# Refining an antibody against HI_0341

The target is HI_0341, an uncharacterized protein from *Haemophilus influenzae*. The site spans a helix, several strands and neighboring loops, where acidic side chains lie among hydrophobic ones.

Target sequence: MSKSYNQRQRKKLHLAEFQELGFLVNFQFAEGTAIETVDETVDRFINEVIQPNGLAYEGSGYLHWEGLVCLEKIGKCDESHRETVKKWLETNGLQQIEVSELFDIWWEYPTKVE

Starting antibody Fv: VH: QITLKESGPTLVKPTQTLTLTCTFSGFSRRFDKARVSWIRQPPGKALEWLASILIPDRKYNNPSLKSRLTVTKDTSKNQVVLTMTNMDPVDTATYYCARPDSRKRYRNTFDIWGQGTLVTVSS VL: DIQMTQSPSSLSTSVGDRVTITCRASQDIEVLLAWYQQKPGKAPKLLIYAASRLESGVASRFSGSGSGTDFTFTISSLQPEDVATYFCQQNYSKLATFGQGTKLEIK

Predicted complex (target, then binder):
Amino acid sequence: MSKSYNQRQRKKLHLAEFQELGFLVNFQFAEGTAIETVDETVDRFINEVIQPNGLAYEGSGYLHWEGLVCLEKIGKCDESHRETVKKWLETNGLQQIEVSELFDIWWEYPTKVE
Amino acid sequence: QITLKESGPTLVKPTQTLTLTCTFSGFSRRFDKARVSWIRQPPGKALEWLASILIPDRKYNNPSLKSRLTVTKDTSKNQVVLTMTNMDPVDTATYYCARPDSRKRYRNTFDIWGQGTLVTVSS
Amino acid sequence: DIQMTQSPSSLSTSVGDRVTITCRASQDIEVLLAWYQQKPGKAPKLLIYAASRLESGVASRFSGSGSGTDFTFTISSLQPEDVATYFCQQNYSKLATFGQGTKLEIK
Repeated sequence: MSKSYNQRQRKKLHLAEFQELGFLVNFQFAEGTAIETVDETVDRFINEVIQPNGLAYEGSGYLHWEGLVCLEKIGKCDESHRETVKKWLETNGLQQIEVSELFDIWWEYPTKVE
Repeated sequence: QITLKESGPTLVKPTQTLTLTCTFSGFSRRFDKARVSWIRQPPGKALEWLASILIPDRKYNNPSLKSRLTVTKDTSKNQVVLTMTNMDPVDTATYYCARPDSRKRYRNTFDIWGQGTLVTVSS
Repeated sequence: DIQMTQSPSSLSTSVGDRVTITCRASQDIEVLLAWYQQKPGKAPKLLIYAASRLESGVASRFSGSGSGTDFTFTISSLQPEDVATYFCQQNYSKLATFGQGTKLEIK
């Protein structure tokens, strides 16, 4: 006997068809990069890869950036999203690029986020 | 345009639990909603950051107040709720909700603030 | 905990004067410092972020400088509407901390 949730419950609990998958993205600018260049590069990251692919990015940093990528609407990121983001960062000279595996952003968020 | 508004009681007795609600409106994007920090200011004193809730439900509490604070989100009502237990007269302050700016670059600057609500803790 | 110490605690000057307020951090925070203006009975307003960058819509008479531990906020020519308390805030740490404020008045 398995418990089942109705559609309203699944939506409230972010389960099944309402599951959301995202990934973590970390990267660095070269030591000595000017703040203006950091701002311009991050703005281009948002405008050229995040927004056009229906993604959202919640990140912060100065020379060392960390953040979450997920969809702008309820849904699941996929491997093509991870690769597209990673490729843009590589092409634009960002260093120490780390792109996590996909995870459930509601229930499986990695522990010990600093 | 994102706006934030605090609501809740203005008078609380010592030892009671304070519950404040931050209601946000004017959403244009998912990134713009439900990212909220709570900050208080005792009369004539410095601002003190209390807690933050970020996308989707990541929470941070000021360690000095750790077990007293709970932040929850009610996405159906566009609200973030702060609960603070065991109130004391030293907790008398104006309580603000504010948006931490994460879209452009820098950790935890606060670019949008609610108007604030004064909470007095006294017998 | 990163402590932020402002100087002076209060300042009284004339319209048109140059105003300078300083902020010192208890450790190196790079350029991760913001300045806020707070008028009586109102919420703080962000003026400057990243030590020197003006927030959109903020008047050009406001400026900031510094890095590391020592930061300066300047109003090039004081206007009547600038009467307020000014705070610095470090955002180097997730545990945001604020300076105690500088109350600015006009003679």

Every structure and outcome here is computed, and nothing was measured. Antibody residues carry H: for the heavy chain or L: for the light chain, while target residues have no prefix. Numbering is sequential along each chain. Each variant is compared with its parent, the best design so far.

## Variant 1

The mutations are K to F at position H:104, R to H at H:105 and K to R at L:94. In the parent, H:K104 grazes W65, H:R105 rests on W65 and pairs backbones with G61, and L:K94 touches E114.

The variant is probably less likely to bind, by the model, and is dropped. H:F104 covers Y57 through G59, H:H105 contacts V42, D43 and W65, and L:R94 pairs with E66. Losing the G61 bond and the salt bridge between H:R29 and E72 may outweigh these gains.

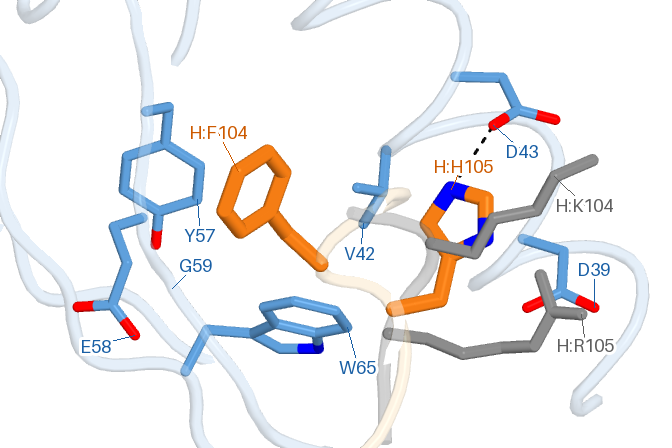
H:R105H and H:K104F near D43, Y57 and W65, with old side chains gray, new ones orange and target residues blue. In every panel, a dashed line is a polar contact in that particular model; some don't hold up in repeat predictions, and the text doesn't count them.

## Variant 2

Here we have S to K at position H:102, R to Y at H:105 and R to Y at L:53. H:S102 brushes E58 and G59, H:R105 meets G61 and W65, and L:R53 lies against I35 and E36 while salt-bridging D39.

The combination outperforms in silico and becomes the parent. The contacts do not explain why: L:Y53 keeps only I35, neither new heavy-chain residue finds a steady partner, and H:Y106 loses I35 and D39.

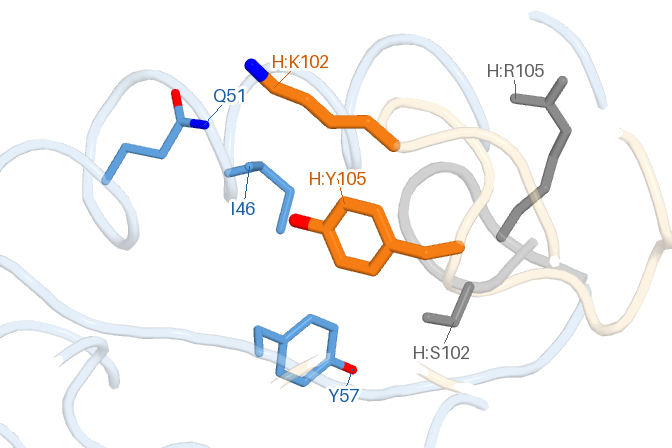
H:R105Y and H:S102K with I46, Q51 and Y57, the old binder overlaid on the new pose.

## Variant 3

I to V at position H:55 shortens a CDR-H2 residue that touches E58 and L68 and hydrogen-bonds to E58 through its backbone.

This is expected to be a weaker binder, so isoleucine stays. The pose shifts, and valine touches E58 but loses the hydrogen bond and L68. It may be too short to fill the space.

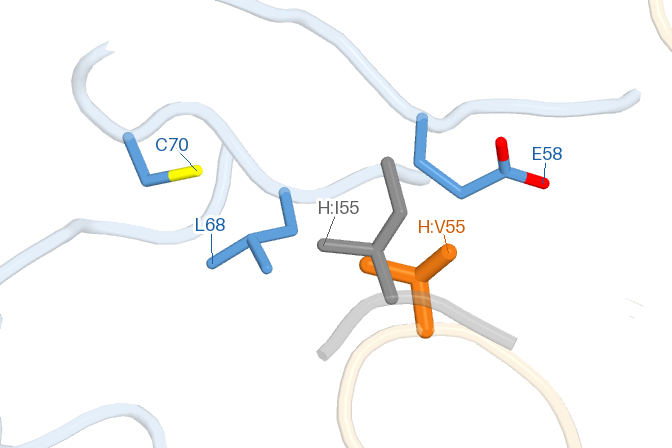
H:I55V beside E58, L68 and C70.

## Variant 4

R to L at position H:58 replaces an arginine that salt-bridges E58 and leans on Y109.

The variant underperforms by a wide margin in silico and is discarded. No reliable pose emerges, so any structural explanation is tentative, though leucine has neither arginine's charge nor its reach.

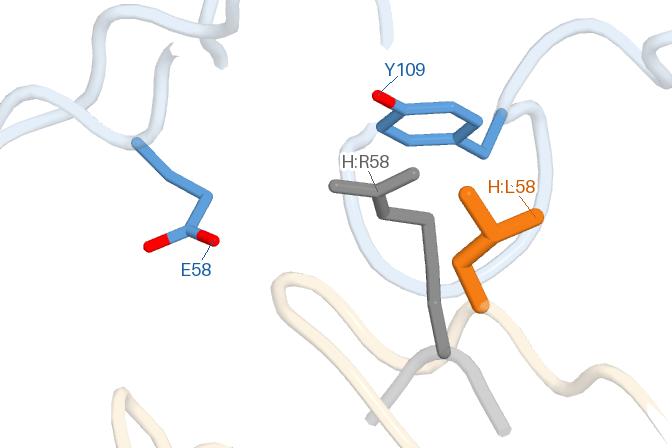
H:R58L with E58 and Y109.

## Variant 5

I to F at position H:55 comes with two reversions, Y to R at both H:105 and L:53. Beforehand, H:I55 touches E58 and L68, H:Y105 has no stable partner, and L:Y53 touches I35.

Predicted binding is about level, and the parent stays. In a shifted pose, H:F55 reaches I105 and W106, both arginines pair with D39, and H:R105 also pairs with D43. Loss of the salt bridge from H:R58 to E58 may offset these gains.

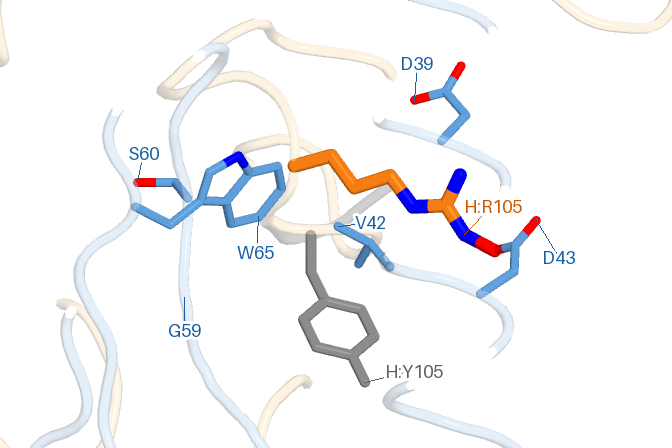
H:Y105R near D39, D43 and W65, the old binder overlaid on the new pose.

## Variant 6

I to F at position H:55 and Y to R at L:53 return, now with R to G at H:107. H:I55 contacts E58 and L68, L:Y53 contacts I35, and H:R107 holds nothing consistently.

This design is more likely to bind, by the model, and all three mutations carry forward. The pose shifts, H:F55 spreads across E58, L68, C70, I105 and W106, and L:R53 salt-bridges D39. The ring plausibly suits this largely hydrophobic patch, and glycine may let CDR-H3 settle, but neither effect is isolated.

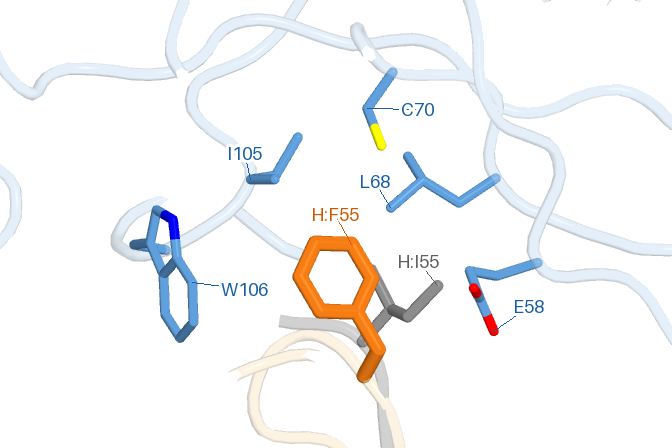
H:I55F among E58, L68, C70, I105 and W106.

## Variant 7

V to I at position L:31 adds one carbon to a CDR-L1 residue resting on Y62.

It slightly outperforms in silico and is kept. Isoleucine still rests on Y62, while a shift in pose brings H:F31 onto A56 and E58 and bonds H:R30 to the L71 backbone. The small gain may reflect this overall reseating.

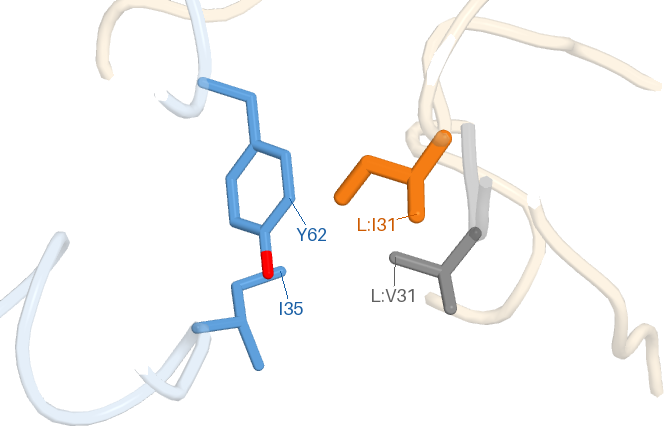
L:V31I beside I35 and Y62.

## Variant 8

F to S at position H:31 removes a CDR-H1 ring lying across A56, E58, C70 and E72.

The model finds binding about equally likely, and the parent is retained. Serine makes no lasting contact, but H:D32 picks up W106 and H:F55 picks up E58, which may compensate.

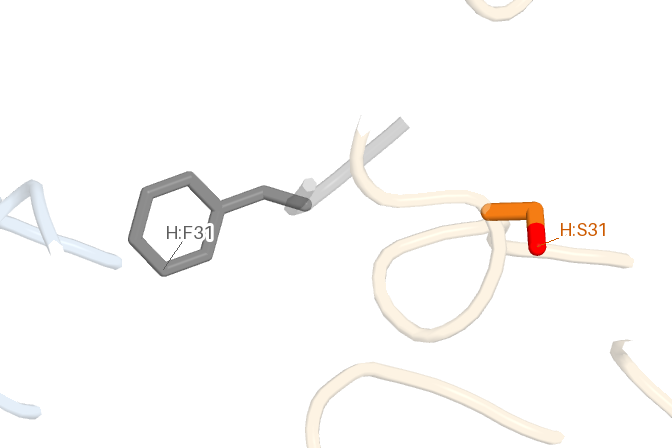
H:F31S, the old binder overlaid on the new pose, with no target residue near enough to draw.

## Variant 9

This variant combines Y to H at position H:105, G to R at H:107 and I to V at L:31. By now H:Y105 sits against V42 and W65 and pairs backbones with G61. H:G107 skims S60 and G61, and L:I31 touches Y62.

A weaker binder is expected, so none is adopted. H:H105 contacts D39, V42 and W65 and hydrogen-bonds to D43, H:R107 still only skims the surface, and L:V31 merely grazes I35. The lost G61 bond and Y62 contact could both contribute.

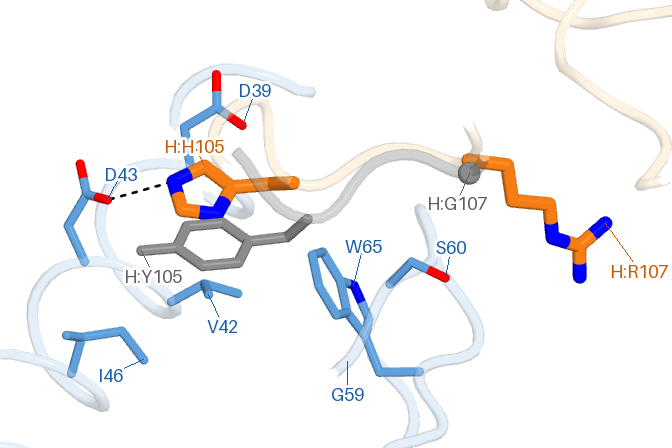
H:Y105H and H:G107R near D39, D43, S60 and W65.

## Variant 10

Next come R to Y at position H:58, Y to V at H:105 and K to N at L:94. H:R58 leans on Y109, H:Y105 engages V42, G61 and W65, and L:K94 just reaches E66.

By the model, this variant is far less likely to bind, and it is set aside. H:Y58 moves to T111, K112 and V113, H:V105 moves to I35 and Y62, and L:N94 has no steady partner. Leaving both the Y109 and W65 surfaces may be the cost.

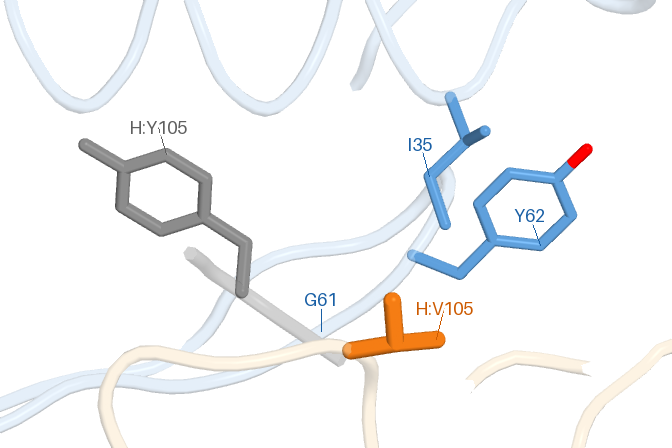
H:Y105V with I35, G61 and Y62, the old binder overlaid on the new pose.

## Variant 11

The mutations are G to Y at position H:107, E to Y at L:30 and I to V at L:31. H:G107 lightly contacts S60 and G61, L:E30 brushes Y62 through H64, and L:I31 rests on Y62.

Performance in silico is essentially unchanged, so the parent stands. H:Y107 covers S60 and G61 and hydrogen-bonds to E66, L:Y30 covers Y62 and L63 and bonds to E31, and L:V31 meets I35. Losses elsewhere, at E72 and L68, may cancel these additions.

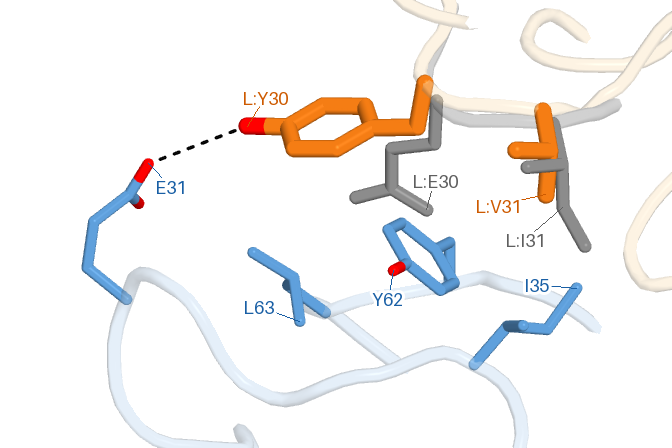
L:E30Y and L:I31V with E31, I35, Y62 and L63, the old binder overlaid on the new pose.

## Variant 12

K to S at position H:102 and Y to R at H:105 restore two starting residues. The lysine has no regular partner, while the tyrosine contacts V42, G61 and W65.

The result is expected to be a stronger binder and becomes the parent. H:R105 preserves the tyrosine's contacts, salt-bridges D39 and D43, and hydrogen-bonds to the D39 backbone. Next door, H:Y106 gains V38 and D39. Since H:S102 stays unengaged, charge pairing with the acidic helix is the likelier explanation, although the two mutations are not tested separately.

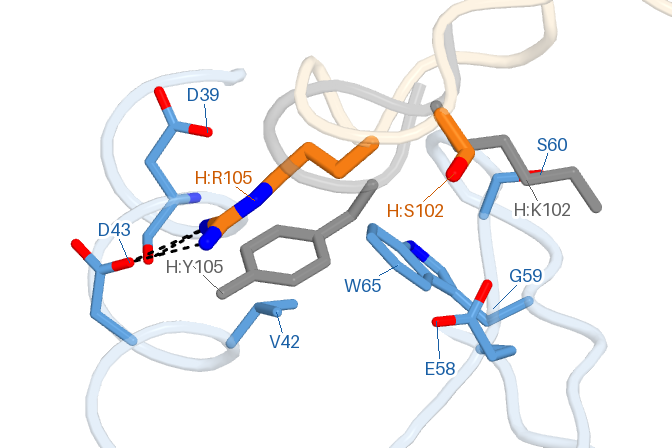
H:Y105R and H:K102S near D39, V42, D43 and W65.

## Variant 13

R to W at position H:58 is paired with K to E at H:59. The arginine touches Y109, and the lysine makes no persistent contact.

The variant is expected to bind about as well as the parent and is not adopted. H:W58 keeps Y109, adds L24, L68 and F103, and bonds to the I105 backbone, while H:E59 remains free. H:P56 loses Y109 and H:Y106 loses V38, perhaps evening the balance.

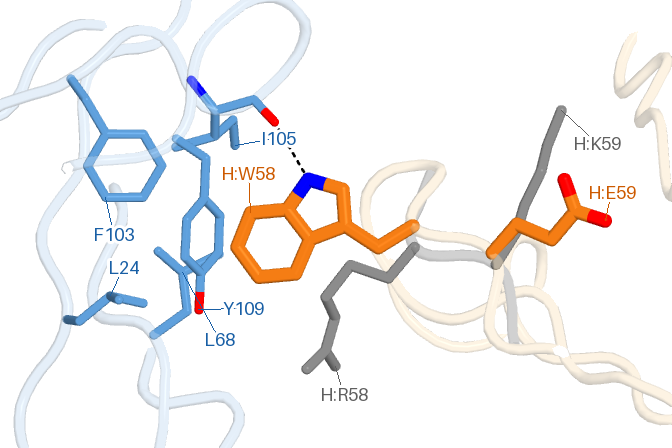
H:R58W and H:K59E with L24, L68, F103, I105 and Y109.

## Variant 14

Here the changes are F to L at position H:31, R to H at H:105 and L to Y at L:95. H:F31 covers A56, E58, C70 and E72, H:R105 links the acidic helix to G61 and W65, and L:L95 grazes E114.

In silico it roughly ties, leaving the parent in place. H:L31 keeps E58 and E72, while H:H105 disengages. New contacts from L:Y95 to E114 and from H:R30 to K73 and I74 may make up the difference.

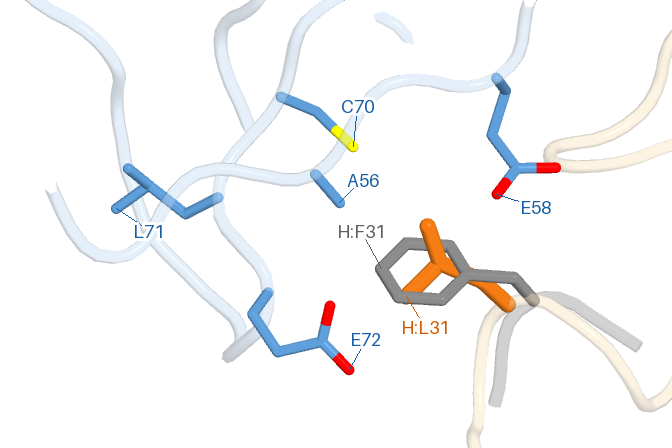
H:F31L beside A56, E58, C70, L71 and E72.

## The final design

Variant 12 is the best overall and is far more likely to bind than the start, by the model. Only three mutations remain: I to F at position H:55, R to G at H:107 and V to I at L:31.

Final sequence: VH: QITLKESGPTLVKPTQTLTLTCTFSGFSRRFDKARVSWIRQPPGKALEWLASILFPDRKYNNPSLKSRLTVTKDTSKNQVVLTMTNMDPVDTATYYCARPDSRKRYGNTFDIWGQGTLVTVSS VL: DIQMTQSPSSLSTSVGDRVTITCRASQDIEILLAWYQQKPGKAPKLLIYAASRLESGVASRFSGSGSGTDFTFTISSLQPEDVATYFCQQNYSKLATFGQGTKLEIK

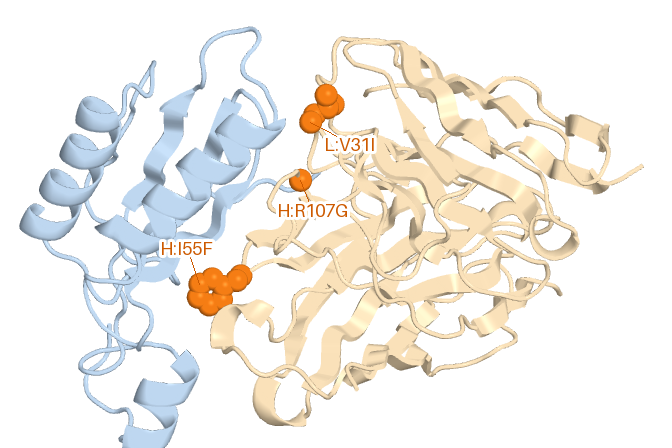
The final complex, with the target pale blue, the binder pale orange and side chains that differ from the start as orange spheres.

## What this target wants

The predictions favor a large hydrophobic ring at H:55, against L68, I105 and W106, in company with glycine at H:107. Along the acidic helix they favor arginines at H:105 and L:53, though these pay off only in some combinations. H:Y106 and L:I31 supply hydrophobic contact around I35 and Y62. H:R30 and H:R35, never varied, pair with E20 and E58.

At H:58, the model accepts a long or broad side chain that reaches Y109, either arginine or tryptophan. H:31 is tolerant despite its many contacts. The predictions argue against valine at H:55 and leucine at H:58, and, less directly, against combinations that pull H:58 off Y109 and H:105 off W65 together.